The surface that this binder covers on ribosome-binding factor A from Bacteroidota spans helices, strands and loops. The strands present largely hydrophobic side chains, among them a methionine and a phenylalanine. Around them lie a glycine-rich loop, a second loop bearing leucine and lysine, and helices that mix charged and nonpolar residues.

Target sequence: MDNIRLNKISRLLQKELGDIFLKGSITLFGGAMITVTYVKVSPDLSVARASISIFSLKIKSEEVMELIQTNKSKIRLELGNRVRNQLRKIPDLIFYIDDSLDKVERIEKLLRGEDPDK

The starting design is a 94-residue minibinder: SPSRAGGLSGEEREEEEREEEERAEAQRQKRARPLMAYMFKVLMDEYKKGNMSKEEAIRILYIMRRYFLAAVKSPFAERLFQKHLNKFLRYANR

Co-folded model of the target and the binder:
Amino acid sequence: MDNIRLNKISRLLQKELGDIFLKGSITLFGGAMITVTYVKVSPDLSVARASISIFSLKIKSEEVMELIQTNKSKIRLELGNRVRNQLRKIPDLIFYIDDSLDKVERIEKLLRGEDPDK
Amino acid sequence: SPSRAGGLSGEEREEEEREEEERAEAQRQKRARPLMAYMFKVLMDEYKKGNMSKEEAIRILYIMRRYFLAAVKSPFAERLFQKHLNKFLRYANR
């Protein structure tokens, strides 16, 4: 599979996963805003690696990640329903925290009164 | 000249794709509005309890703005953010 198609698939998955997270924010993910910043899909479509940024006022980002992992099968099923007419197979999903927002601030540390510089 | 010639067929395809994206954007905005309101309520409640300073609350609002700018079109996110920022400032400056 060439890079043009891989890039199209990556953008499609980023878009659809972003909408899935937005739709489920309050009901599944503790009211967290989850942004998909980057998706890399393997050439054989077996795996999609999604980098995500988490903004949450009530629960820690580690807890939001646990909710994501607990709901992984549901997320993948919904992704499949959205893209089955465009992809031959639905990749397995691996999620990574995008820590580029640490350049700005860690909001959960500030809300808990912790020093974000430690 | 034909009213629906091949160029119009290509234009109809582009119009359909544009309409689909507009509907998707509208759905994202419909979902984003209650989420930002929820987050603002949580923020306002913590501020009222004395659990954060005015400066910290404003920083958090600008961080919220950044996340919503990634999810929806800029004019919508900016207007919604400004509404909440102004509501916070009116309260905090009483």

Two binder helices form the interface. The first runs from the target's Lys15, Asp19 and Leu22, past Gly31 and Met33, to Leu57 and Lys58. The second lies over the target's Met33 and Phe55 and reaches Leu101 and Leu111.

All structures and binding outcomes described here are computed, not measured. Each step edits the best binder so far, called the current lead, and is compared with it.

## Step 1

Introduced into the starting design, Arg28Ala + Leu35Tyr + Arg59Val is predicted to be a large setback for binding. In the lead, binder Arg28 rests on target Leu22, binder Leu35 fits against target Ser25, Gly31 and Met33, and binder Arg59 grazes target Leu110. The variant cannot be placed reliably on the target. Tyrosine may be too bulky beside the glycine loop, but the three edits cannot be judged separately, and all are dropped.

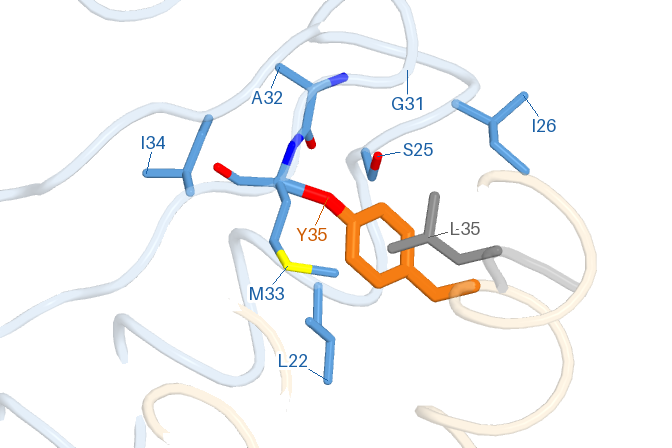
Leu35Tyr near target Ser25, Gly31 and Met33, with the old side chain in gray, the new one in orange and target residues in blue. Each close-up shows one of several predicted models, with close polar atoms joined by dashes; only those that persist from model to model count as bonds in the text.

## Step 2

In the Glu21Trp + Met39Ser + Tyr67Leu variant, the binder's modelled hold on the target is far weaker. Binder Glu21 normally forms a salt bridge with target Lys15, while binder Met39 and Tyr67 both cover target Met33 and Phe55. No dependable bound arrangement emerges after the edits. Removing a charge pair while shrinking two central side chains plausibly takes away too much at once, and the lead stands.

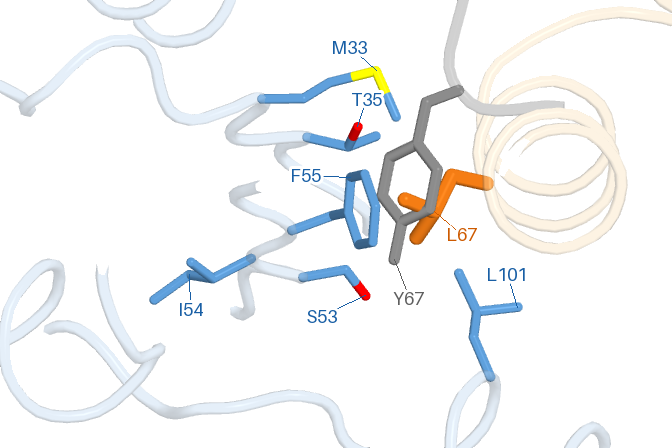
Tyr67Leu beside target Met33, Ser53, Phe55 and Leu101.

## Step 3

In terms of predicted binding, Leu43Gln makes the binder far inferior to the current lead. Leu43, on the binder's first helix, only brushes target Leu57, yet glutamine here leaves the whole complex uncertain. So light a contact does not explain the loss, though the leucine may also help hold the binder's own helices together. Leu43 stays.

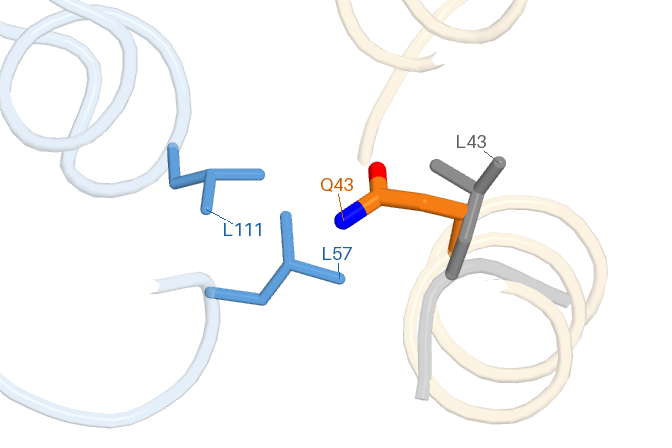
Leu43Gln, with the variant laid onto the earlier design's pose, near target Leu57 and Leu111.

## Step 4

With Ala32Met + Leu35Pro + Ile63Tyr, computed recognition of the target is much poorer. Beforehand, binder Ala32 lies just within reach of target Leu22, binder Leu35 meets the glycine loop, and binder Ile63 leans on target Phe55. Afterward there is no trustworthy placement to inspect. Proline is a natural suspect, since it lacks the backbone hydrogen that a helix needs for hydrogen bonding, but it is not tested alone. None of the edits is kept.

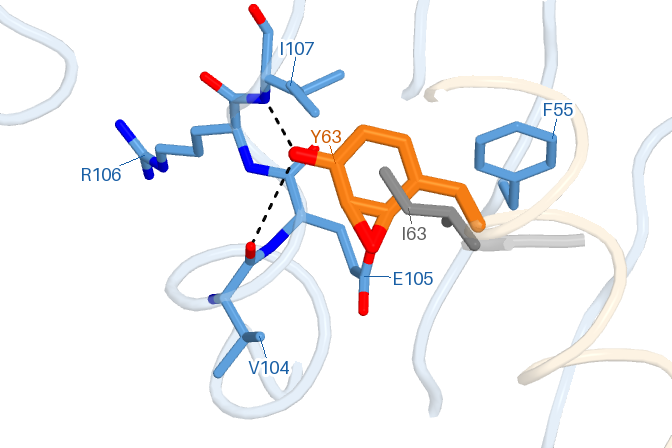
Ile63Tyr with target Phe55 and the stretch from Val104 to Ile107.

## Step 5

For binding to the target, Tyr67His is predicted to be beneficial. On the binder's second helix, histidine keeps the tyrosine's contacts with target Ser53, Ile54, Phe55 and Leu101, while giving up target Met33. Elsewhere, binder Tyr38 gains a hydrogen bond to target Lys58. A smaller ring that is still flat and polar may better suit a site where serine sits among hydrophobic groups. This variant becomes the current lead.

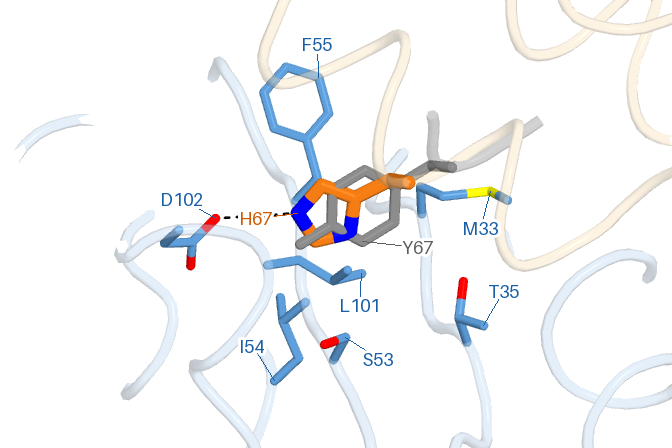
Tyr67His among target Met33, Thr35, Ser53, Ile54, Phe55 and Leu101.

## Step 6

With Leu43Asp + Arg66Ser in place, the binder is expected to bind worse. Its Asp43 remains at the fringe of target Leu57. Binder Arg66 hydrogen-bonds to the backbone of target Leu101 and lies against target Val104, whereas the short serine only skims that region. The bond from binder Tyr38 to target Lys58 also disappears. Either the lost reach or a charge in place of leucine could be responsible, and both edits are set aside.

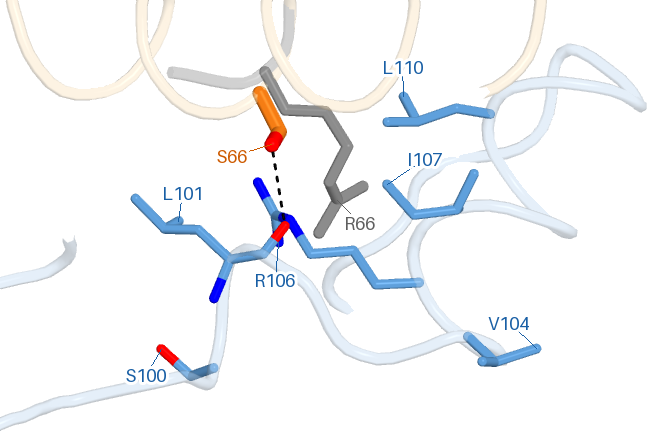
Arg66Ser near target Leu101, Val104, Arg106, Ile107 and Leu110.

## Step 7

Introduced into the current lead, Ala71Ile is a neutral change for predicted binding. The alanine, on the second helix, scarcely reaches target Met33 and Thr35, while isoleucine settles against target Leu22 and Met33. Meanwhile, the salt bridge to target Asp19 passes from binder Arg31 to Arg28, and binder Tyr38 loses its hydrogen bond. Gains and losses may cancel, and Ala71 is retained.

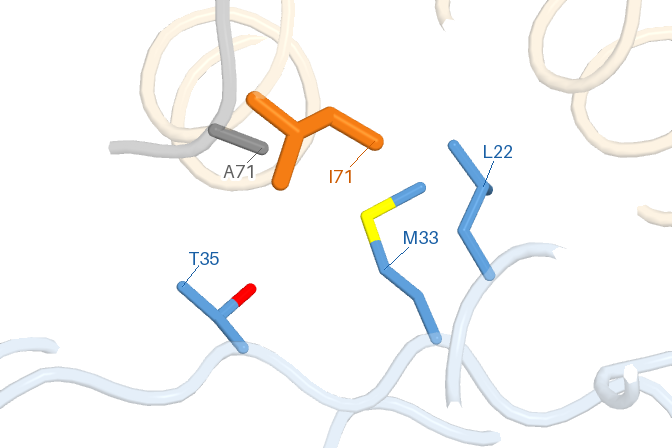
Ala71Ile beside target Leu22, Met33 and Thr35.

## Step 8

In the Leu35Gln variant, the binder's computed hold is far weaker. Leucine makes close contact with target Ser25 and Met33. Glutamine instead touches target Leu22 and hydrogen-bonds to target Ser25 and the backbone of Ala32. Binder Arg28 also parts from target Leu22, and binder Met39 from target Ala32. The new hydrogen bonds apparently cannot replace leucine's nonpolar fit, perhaps because an amide must shed water to form them. The lead keeps Leu35.

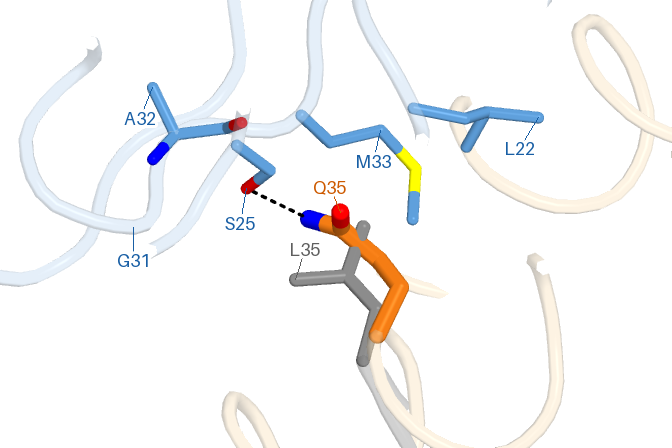
Leu35Gln among target Leu22, Ser25, Gly31, Ala32 and Met33.

## Step 9

Arg28Trp + His67Ile leaves the binder far behind the current lead in modelled binding. Binder Arg28 lies along target Leu22, but tryptophan finds no lasting partner. At binder position 67, isoleucine contacts target Met33 and Phe55 and loses the histidine's reach to Ser53, Ile54 and Leu101. A branched aliphatic group may cover this surface less well than a ring, although either edit could account for the decline. Neither is kept.

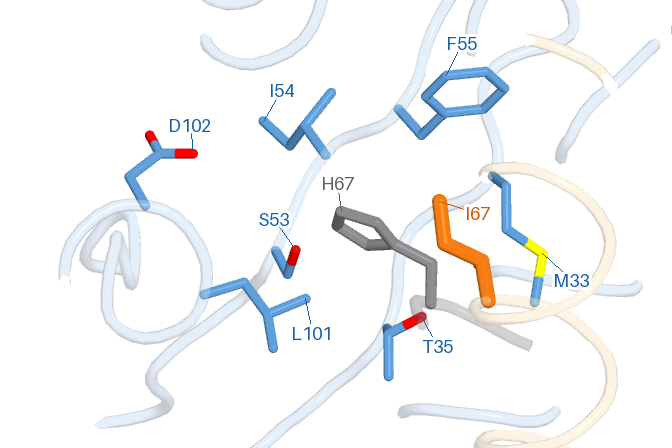
His67Ile with target Met33, Ser53, Ile54, Phe55 and Leu101.

## Step 10

In the Gln27His + Leu35Phe + Met39Tyr variant, predicted recognition is much poorer. Binder position 27 loses a marginal contact with target Asp19. Binder Phe35 retains target Ser25 and Met33 and adds Leu22, while binder Tyr39 hydrogen-bonds to the backbone of target Gly31 and Met33. However, packing is lost between binder Arg31 and target Asp19, and between binder Val42 and target Lys58. The two larger rings may disturb the seating of the first helix. The lead is unchanged.

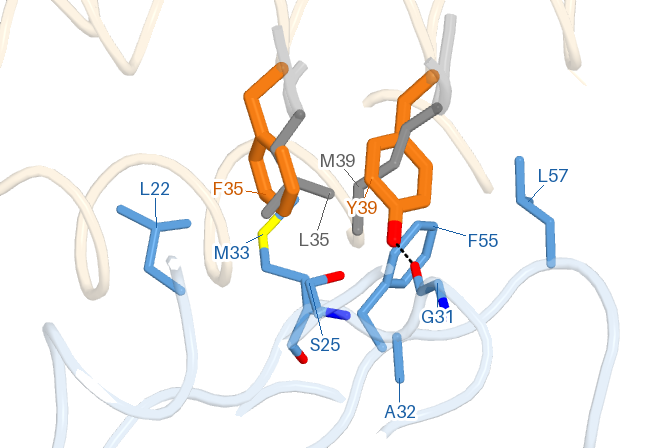
Met39Tyr and Leu35Phe near target Leu22, Ser25, Gly31, Met33, Phe55 and Leu57.

## Step 11

Arg31Glu + Met39Asn + Val42Ala, all on the first helix, is computed to benefit binding. Binder Glu31 still lies against target Leu22 and Lys23, and no longer places a positive charge near target Arg82. Binder Arg28 takes over the salt bridge to target Asp19. Binder Asn39 covers less surface than methionine, but stays on target Met33 and hydrogen-bonds to the backbone of target Gly31. Binder Ala42 preserves the contacts with target Leu57 and Lys58.

Binder Leu35 and Tyr38 also gain packing against target Gly31 and Lys58, respectively. Better charge matching and closer seating of smaller side chains may both contribute. All three edits pass into the new lead.

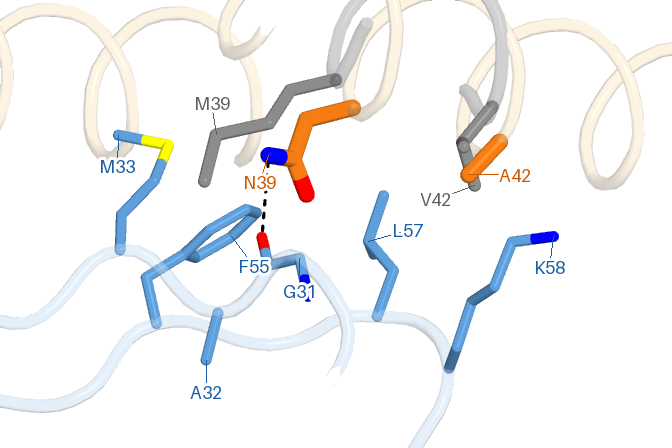
Met39Asn and Val42Ala beside target Gly31, Met33, Phe55, Leu57 and Lys58.

## Step 12

With Ile63Tyr + Arg66Met in place, the binder is expected to bind about as well as before. Its Tyr63 maintains contact with target Phe55 and extends to Leu101. Its Met66 still rests on target Leu101 but cannot make arginine's hydrogen bond to the backbone. That bond is either dispensable or offset by the added packing. The pair is not carried forward.

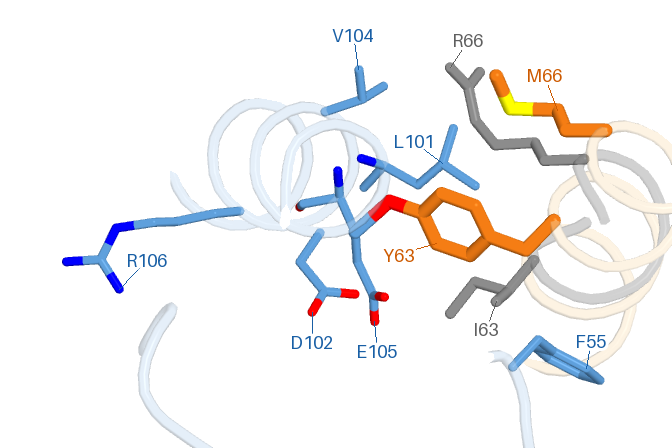
Ile63Tyr and Arg66Met near target Phe55, Leu101 and Val104.

## Step 13

Introduced into the current lead, Phe68Leu + Arg94Gln improves predicted binding. Binder Leu68 meets target Met33 as the phenylalanine does, and binder position 94, at the chain's end, has no persistent contact in either form. Nearby on the second helix, binder Ala70 now touches target Thr35. The smaller leucine may let this helix settle closer, though an effect of removing the terminal arginine's charge cannot be excluded. Both edits join the lead.

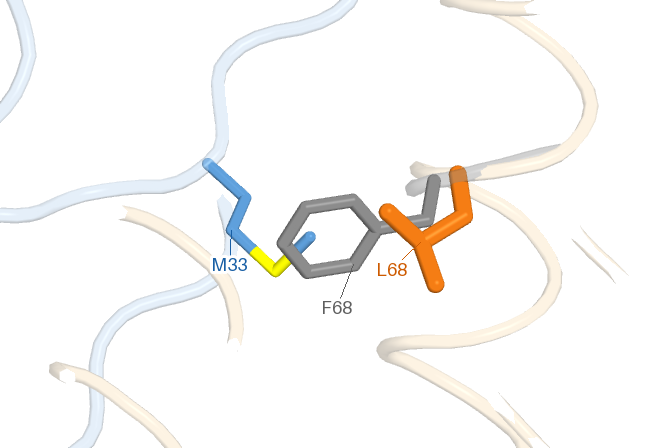
Phe68Leu beside target Met33.

## Step 14

In the Glu31Asp variant, the binder's modelled hold is essentially unchanged. Aspartate is one methylene shorter, but it carries the same charge and contacts the same target residues, Leu22 and Lys23. The exact length of the acid seems to matter little, and the lead retains Glu31.

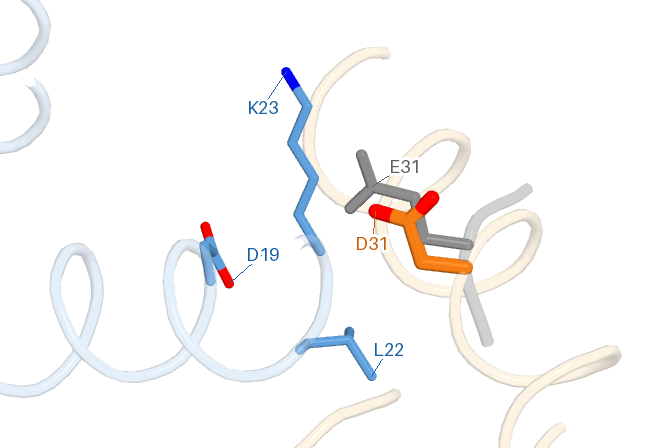
Glu31Asp near target Asp19, Leu22 and Lys23.

## Step 15

In terms of computed binding, Ala5Gly + Ile60Asn + Ile63Lys puts the binder on par with the current lead. Binder position 5 lies in a loop that does not engage the target. Binder Asn60 and Lys63 both remain against target Phe55, the lysine presumably through its hydrocarbon stem. Position 60 lets go of target Leu57, which binder Met52 now contacts, possibly in compensation. The edits are not adopted.

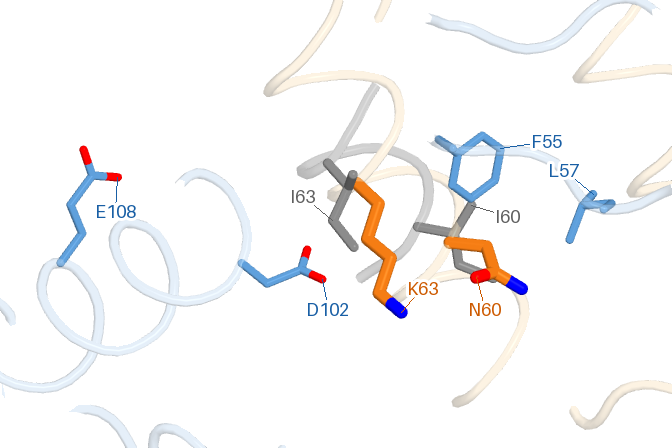
Ile63Lys and Ile60Asn with target Phe55, Leu57, Asp102 and Glu108.

## Step 16

In the Leu43Tyr + Leu68Trp variant, predicted recognition is poorer. Binder Leu43 sits against target Leu57 in this lead, but tyrosine makes only glancing contact, and the neighboring binder Ala42 loses that partner too. Binder Trp68 still meets target Met33 without gaining another partner. Extra bulk at either site may hinder a close approach, and both leucines stay.

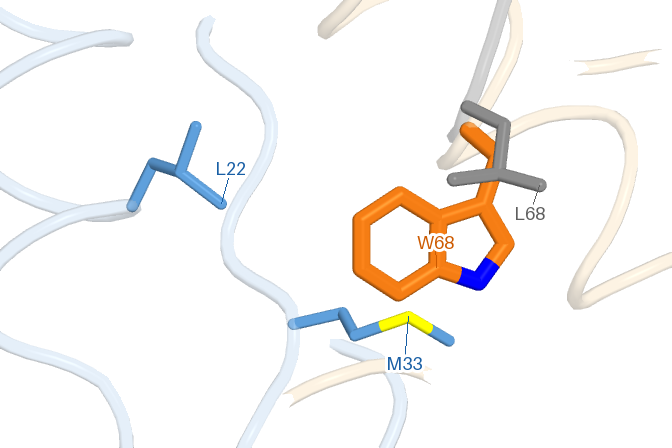
Leu68Trp beside target Leu22 and Met33.

## Step 17

For binding to the target, Lys30Val is predicted to be neutral. Although the position belongs to the binder's first helix, neither side chain makes sustained contact with the target, which probably explains the tolerance. The lead keeps Lys30.

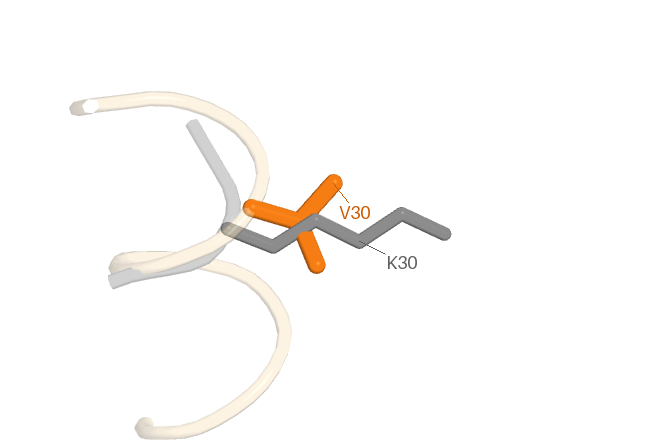
Lys30Val, with no target residue close enough to be drawn.

## The resulting design

The best design of the series carries Arg31Glu + Met39Asn + Val42Ala + Tyr67His + Phe68Leu + Arg94Gln. It ranks far above the start in predicted binding, and its interface is modelled with confidence.

Final sequence: SPSRAGGLSGEEREEEEREEEERAEAQRQKEARPLMAYNFKALMDEYKKGNMSKEEAIRILYIMRRHLLAAVKSPFAERLFQKHLNKFLRYANQ

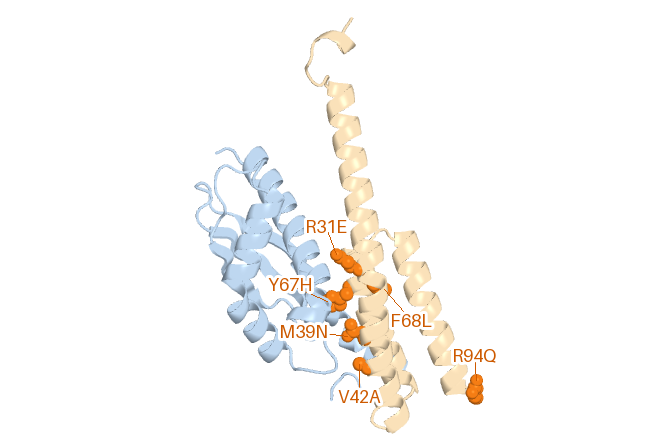
The whole final complex, with the target in pale blue, the binder in pale orange and side chains that differ from the start as orange spheres.

## What the target asks of a binder

The predictions favor moderately sized side chains over the target's Met33, Phe55 and adjoining loops. Single edits give the firmest support to leucine at binder positions 35 and 43, facing the glycine loop and target Leu57, and to histidine at 67, which in the final model covers the strands and hydrogen-bonds to target Thr35. Combined edits support a compact hydrogen-bond donor at binder position 39 for the backbone of target Gly31, along with alanine at binder position 42 and leucine at 68.

At the edges, the favored design pairs binder Arg28 with target Asp19 and binder Arg59 with target Glu108, and either acid serves at binder position 31. Binder positions 30, 60, 63 and 71 appear more permissive.

The predictions argue against glutamine at binder positions 35 and 43, even where it adds hydrogen bonds. Less directly, because these edits come in groups, they disfavor proline at 35, aspartate at 43, serine at 39 or 66, loss of Arg28, aliphatic residues at 67, and large aromatic rings at 35, 39, 43 or 68.